Binder design against a streptococcal conserved phage C-terminal domain-containing protein

Target sequence, possibly one domain of the protein: NTVLELEKVQTNKIDINDTDNNNIKSICQEVITYLNQVTKKNFNKNTASHHKYIKARLKEGYELKDFKHVVNVMAATWMGTDYERYLQPQTLFGNKFDSYLNRSIPKNIRSFASAVDERLGF

Starting minibinder, 63 residues: MKTAAEARREQSRRSRDFRRYMRKNGSRMSKKKRRFAERFFYMMMAAFREEIERLEKEEAAAQ

The target site combines helical residues, including Val38, Lys68, His69, Asn72, Ala76 and Asp117, with loop residues such as Met79, Ile105, Ile109, Phe112, Arg119 and Phe122. The binder meets it mainly through its second helix. All structures and binding effects here are computed, and no binder has been made or tested.

Each variant is built on and compared with the baseline, the best design so far. Edited residues belong to the binder and lie in its second helix unless noted; the partners they touch belong to the target.

1. Problem: Met43 packs against Ala76, Ile105, Pro106 and Phe112, while Lys57 grazes Lys65. What do M43S and K57R do? Solution: The predicted effect is strongly negative, and the baseline stays. The binder shifts, Ser43 reaches only Ile109, and Arg57 still just grazes Lys65. Serine is probably too small and polar for this hydrophobic patch, although neither edit is tried alone.

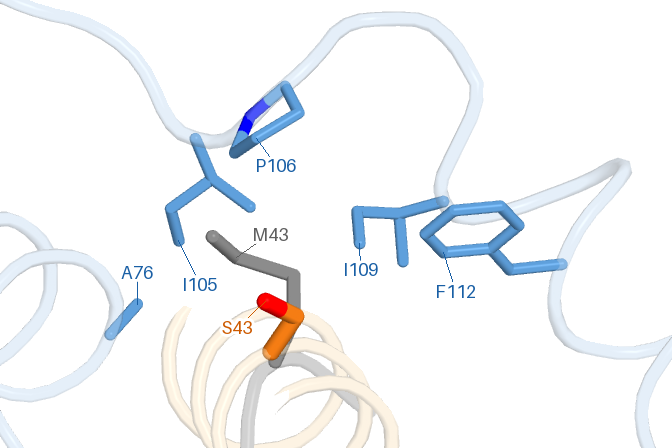
M43S near target Ala76, Ile105, Pro106, Ile109 and Phe112, with the old side chain gray, the new one orange and target residues blue. Throughout, dashed lines are the polar contacts of just the one model drawn; the text goes by what most predictions agree on, which may be fewer bonds.

2. Problem: Tyr21, in the first helix, rests on Phe122, and Phe36 rests on Arg119. How does a variant with Y21F and F36Y fare? Solution: The predicted effect is positive, and both edits enter the baseline. Phe21 keeps its contact, while Tyr36 adds a hydrogen bond to Arg119. Binder Arg39 also gains hydrogen bonds to the backbone of Ala76 and Met79. The likely benefit is added polar bonding with aromatic packing preserved.

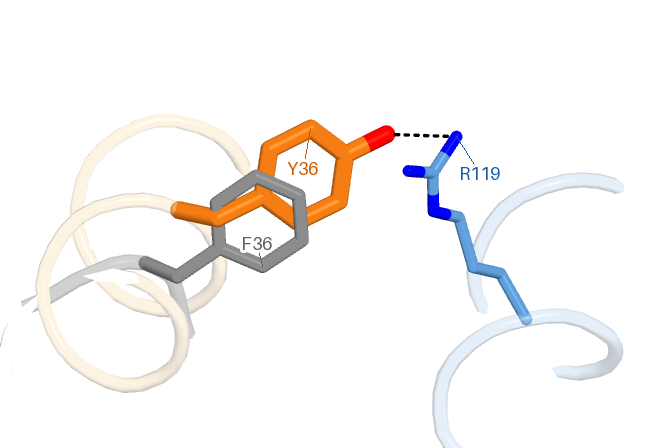
F36Y beside target Arg119.

3. Problem: Tyr42 lies against Ala76 and Met79, and Glu53 forms a salt bridge with Lys68. What follows from Y42V and E53W? Solution: This pair has a strongly negative predicted effect and is dropped. No reliable bound arrangement emerges. Valine may be too short to cover the surface under the tyrosine ring, and tryptophan cannot pair with lysine's charge as glutamate does.

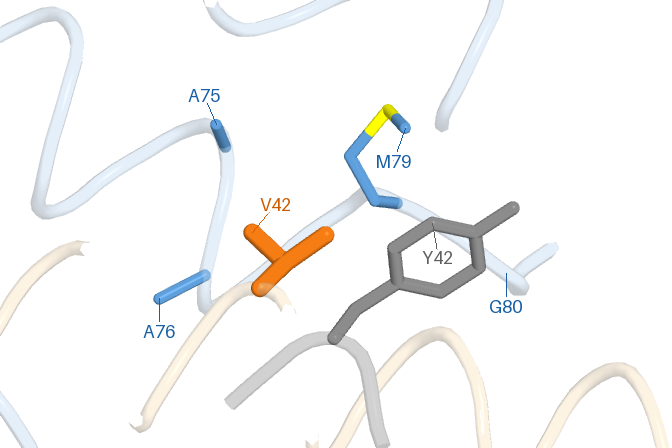
Y42V with target Ala75, Ala76, Met79 and Gly80.

4. Problem: Arg14, in the first helix, makes a salt bridge with Asp117, as Glu53 does with Lys68. What happens with R14F and E53I? Solution: The predicted effect is strongly negative, so the baseline stands. The binder's placement becomes uncertain. Both charge pairs give way to hydrophobic side chains, which plausibly suit these charged partners poorly, but their separate costs are unknown.

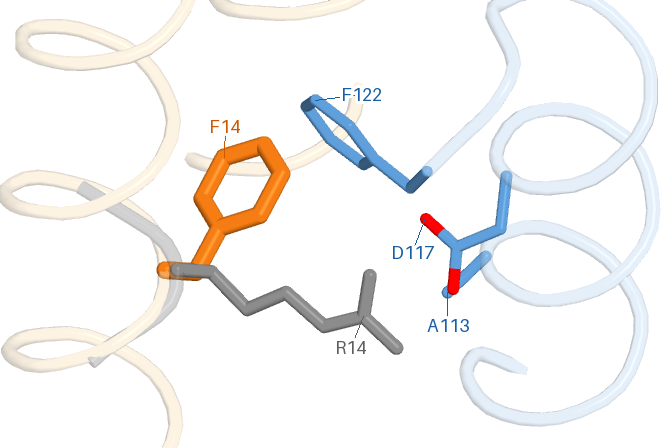
R14F, overlaid on the earlier pose, near target Ala113, Asp117 and Phe122.

5. Problem: Tyr36 packs against and hydrogen-bonds to Arg119, and Phe40 contacts Phe112 and Val116. What is the effect of Y36L with F40K? Solution: It is predicted to be strongly negative, and neither edit is kept. The model finds no dependable pose. Removing two nearby rings and a hydrogen bond together may leave this end of the interface with too little support.

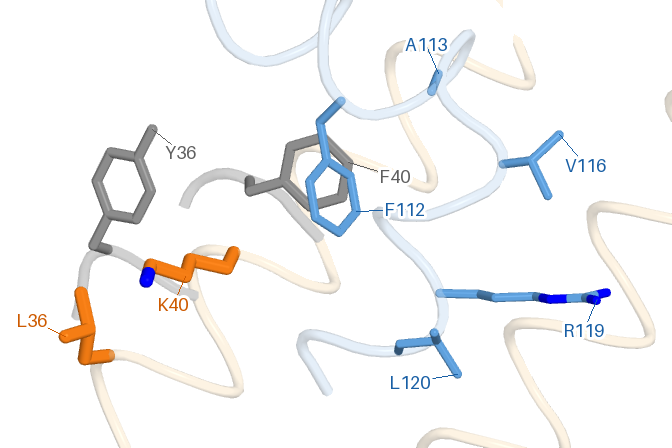
F40K and Y36L near target Phe112, Val116, Arg119 and Leu120.

6. Problem: Tyr42 touches Ala76 and Met79, Met44 touches Phe112, Ala46 touches Asn72 and Ile105, and Ala47 touches Ile109. How do Y42L, M44Q, A46E and A47L fare together? Solution: Their predicted effect is strongly negative, leaving the baseline unchanged. No convincing complex forms in the model. Larger side chains at the two alanines may crowd a close approach, while the other edits sacrifice hydrophobic contact; no single cause is isolated.

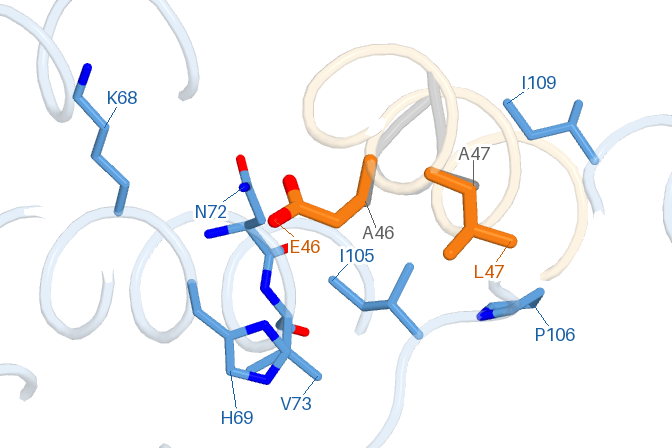
A47L and A46E, overlaid on the earlier pose, near target Asn72, Ile105 and Ile109.

7. Problem: Glu53 pairs with Lys68, and Lys57 has no steady partner. What do E53N and K57E do? Solution: The predicted effect is positive, making this variant the baseline. Asn53 hydrogen-bonds to Tyr34, and Glu57 brushes Lys65. Binder Arg49 trades its hydrogen bond to Asn72 for packing. The new bond may compensate for the lost salt bridge, and an acid probably suits the neighborhood of Lys65 better than a base.

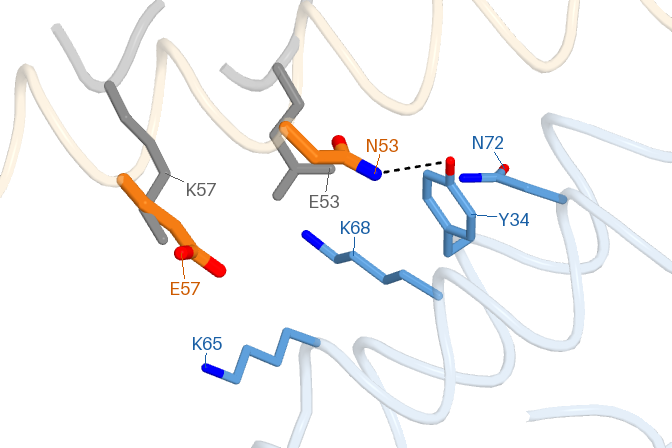
E53N and K57E with target Tyr34, Lys65, Lys68 and Asn72.

8. Problem: Glu38 grazes Gly80; Phe40 contacts Phe112 and Val116; Met43 contacts Ala76, Ile105, Pro106 and Phe112; and Arg49 contacts Val38 and Asn72. What follows from E38K, F40K, M43I and R49F? Solution: Together they have a positive predicted effect, and all join the baseline. Lys38 has no steady partner, Lys40 skims Ile109, Ile43 packs against Ala76 and Ile109, and Phe49 rests on Val38. Binder Arg35 gains a hydrogen bond to the Gly80 backbone, and binder Arg39 settles against Gly80 and Thr81. Closer loop contact and well-matched hydrophobic packing may explain the gain. F40K also appears in variant 5, so its effect apparently depends on the accompanying residues.

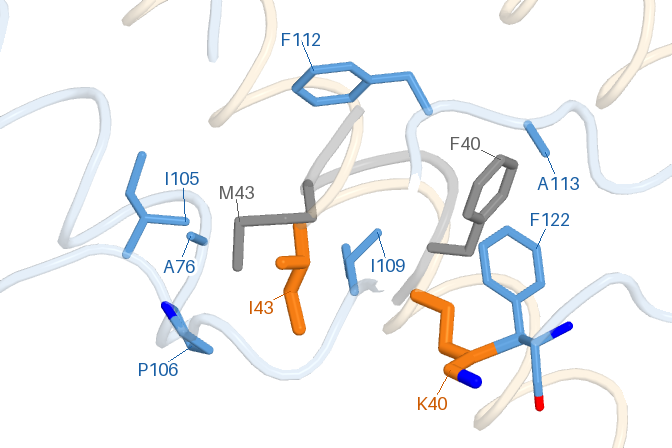
M43I and F40K near target Ala76, Ile105, Ile109 and Phe112.

9. Problem: Phe41 makes slight contact with Phe122, and Phe48 packs against Phe112. How do F41H and F48W fare? Solution: The predicted effect is strongly negative, and both are discarded. The binder moves, His41 finds no lasting partner, and Trp48 lies on Phe122 instead. Binder Glu57 loses Lys65. The larger ring may fit poorly beside Phe112, though the polar histidine could also contribute.

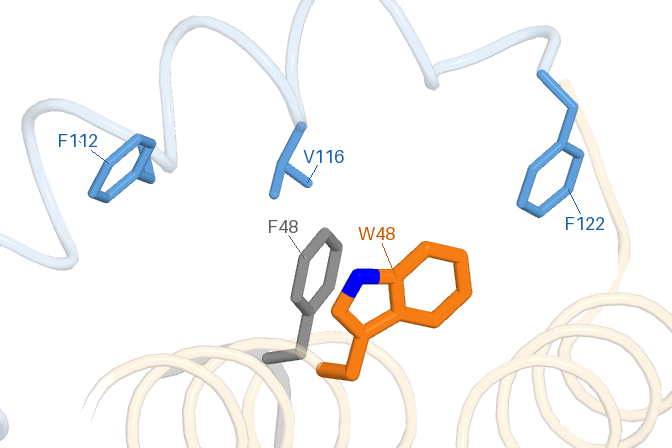
F48W with target Phe112, Val116 and Phe122.

10. Problem: Arg39 bonds to the backbone of Ala76 and Met79, Tyr42 covers Met79 and Gly80, and Ala47 and Phe48 touch Phe112. What happens with R39I, Y42L, A47K and F48L? Solution: A strongly negative predicted effect leaves the baseline in place. The pose cannot be assigned with confidence. Isoleucine cannot make arginine's side-chain hydrogen bonds, two rings disappear, and lysine brings charge beside Phe112; any of these could matter.

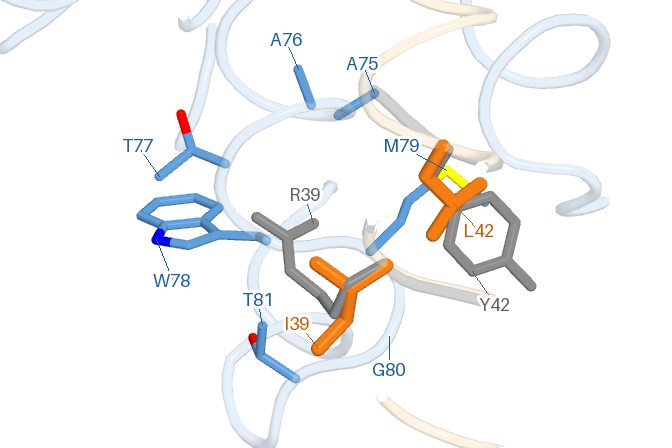
R39I and Y42L, overlaid on the earlier pose, near target Ala76, Met79, Gly80 and Thr81.

11. Problem: Tyr36 now lacks a steady partner, Ala37 grazes Phe122, Met44 touches Phe112, and Glu50 hydrogen-bonds to His69 and Asn72. What do Y36M, A37G, M44L and E50M do? Solution: The predicted effect is strongly negative, and none is retained. No trustworthy pose results. Methionine cannot replace glutamate's hydrogen bonds and glycine tends to loosen helices, both plausible contributors.

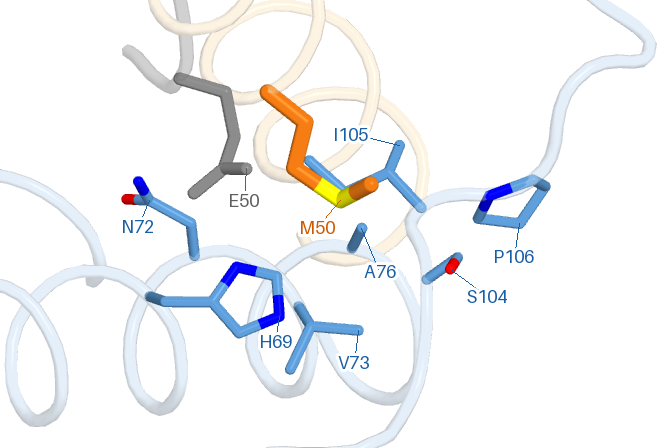
E50M, overlaid on the earlier pose, near target His69, Asn72 and Ile105.

12. Problem: Tyr36 has no steady contact, while Glu50 bonds to His69 and Asn72 and packs against Ile105. How does Y36W with E50Y fare? Solution: The baseline holds, as the predicted effect is strongly negative. Trp36 remains unpartnered. Tyr50 packs against His69, Asn72, Ile105 and Ile109 and bonds to the Val73 backbone, but the binder shifts, and its Arg35 and Arg39 lose Gly80. The added packing probably cannot offset the lost glutamate bonds and loop contacts.

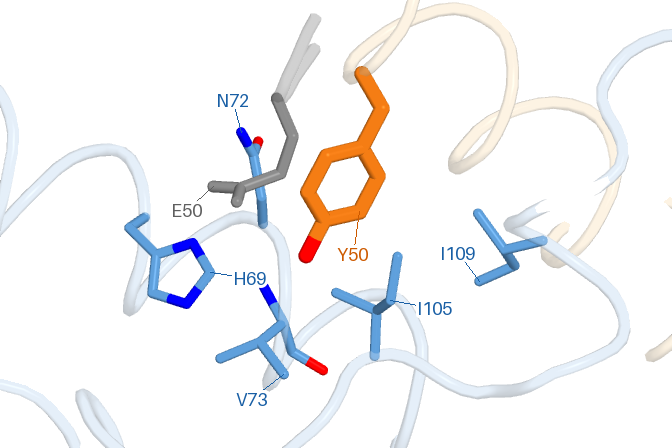
E50Y with target His69, Asn72, Val73, Ile105 and Ile109.

13. Problem: Arg14 pairs with Asp117, and Tyr42 rests on Met79 and Gly80. What follows from R14M and Y42E? Solution: The predicted effect is strongly negative, so the variant is set aside. Its bound position is unresolved. Methionine removes a salt bridge, while glutamate puts charge where a ring covered an uncharged surface. Either could be responsible.

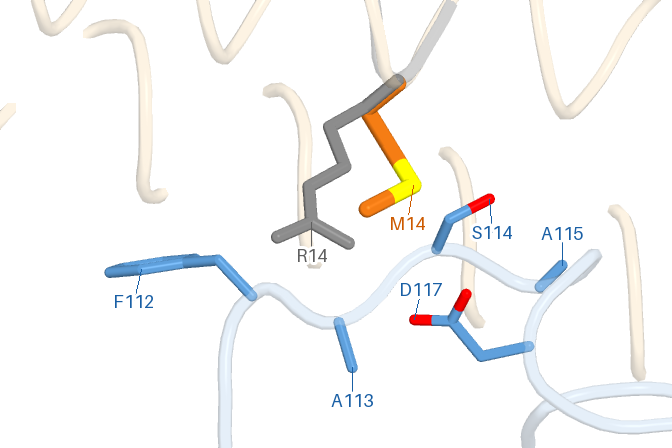
R14M, overlaid on the earlier pose, near target Phe112, Ala113 and Asp117.

14. Problem: Phe21, in the first helix, now contacts Arg119 and Leu120, and Ile43 contacts Ala76 and Ile109. What do F21T and I43F do? Solution: They have a strongly negative predicted effect and are not kept. Thr21 has no stable contact. Phe43 keeps both partners, but the binder shifts and its Arg35 loses the bond to Gly80. Threonine may be too short, or the new ring too bulky.

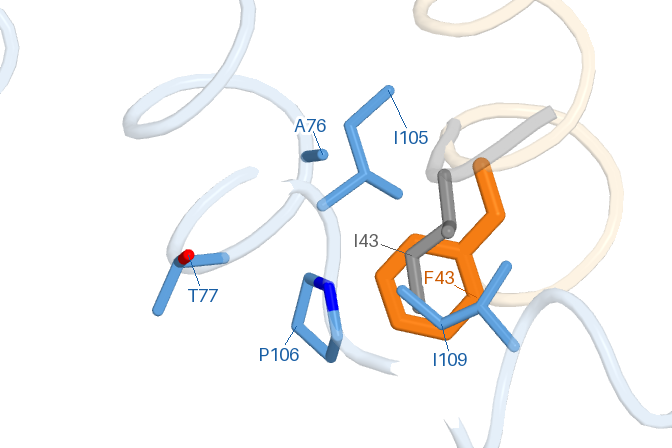
I43F near target Ala76, Ile105 and Ile109.

15. Problem: Lys40 skims Ile109, and Asn53 hydrogen-bonds to Tyr34. What happens with K40W and N53D? Solution: The predicted effect is strongly negative, and the baseline remains. The model gives no secure placement. Tryptophan might crowd the interface, but the contacts do not explain the result: earlier baselines tolerate a ring at 40 and an acid at 53.

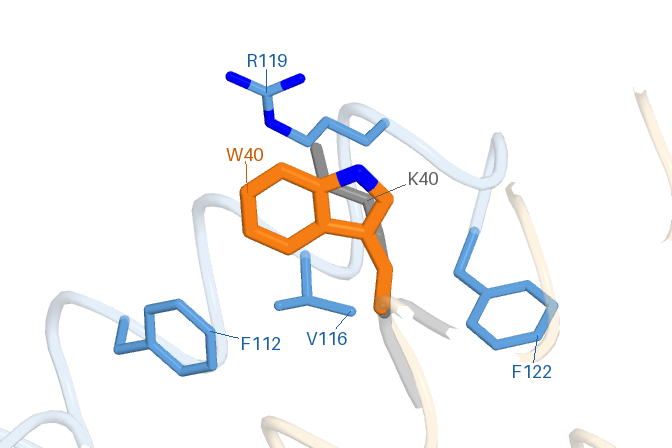
K40W near target Phe112, Val116, Arg119 and Phe122.

16. Problem: Lys33 has no steady partner, and Asn53 bonds to Tyr34. How do K33L and N53M fare? Solution: The predicted effect is roughly neutral, and the baseline is retained. In a shifted pose, Leu33 packs against Phe112 and Val116, Met53 lies along Lys65 and Lys68, and binder Asp17 pairs with Arg119. These gains seem to balance the backbone hydrogen bonds lost by binder Arg35 and Arg39.

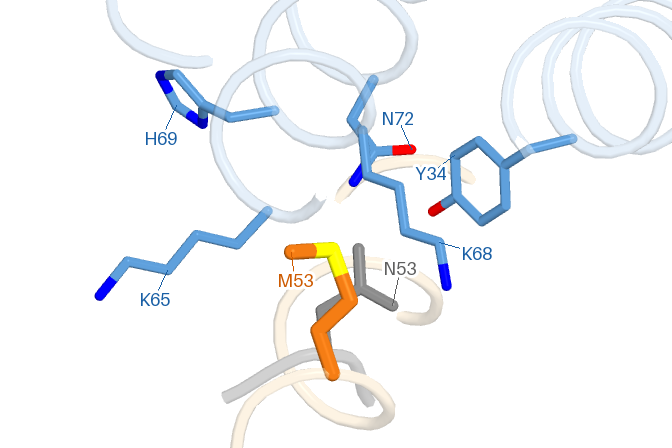
N53M with target Tyr34, Lys65, Lys68, His69 and Asn72.

The best design is variant 8, predicted to be far better than the start. It carries Y21F, F36Y, E38K, F40K, M43I, R49F, E53N and K57E.

Final sequence: MKTAAEARREQSRRSRDFRRFMRKNGSRMSKKKRRYAKRKFYIMMAAFFEEINRLEEEEAAAQ

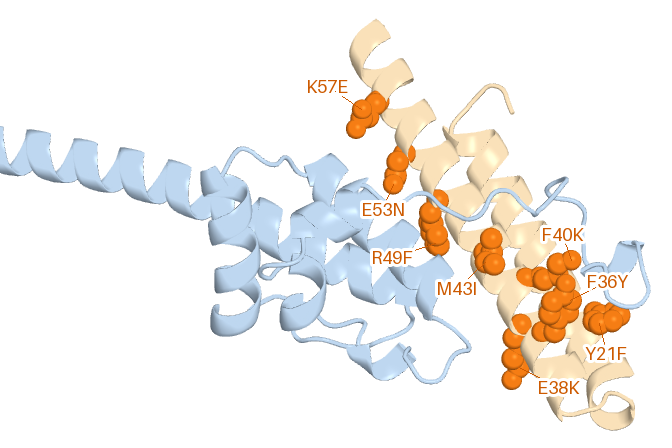
The final complex, with the target pale blue, the binder pale orange and side chains that differ from the start as orange spheres.

Because edits always come in groups, the preferences at individual positions are inferences. The predictions favor a hydrophobic center on the binder: a medium-sized side chain such as Ile43 against target Ala76 and Ile109, small alanines at 46 and 47, and Met44 and Phe48 against Phe112. Around it they favor aromatic rings, with Phe21 on Arg119 and Leu120, Tyr42 on Met79 and Gly80, and Phe49 on Val38.

The favored polar anchors are binder Arg14 for target Asp117, Arg35 for Gly80 and Asp82, Arg39 for the Ala76 and Met79 backbone, and Glu50 for His69 and Asn72. Asn53 near Tyr34 and Glu57 near Lys65 work well as a pair, though position 53 allows some variety. The predictions argue against replacing Tyr42, making positions 14, 39 or 50 hydrophobic, enlarging the central alanines, or putting a tiny polar residue or a bulky ring at 43.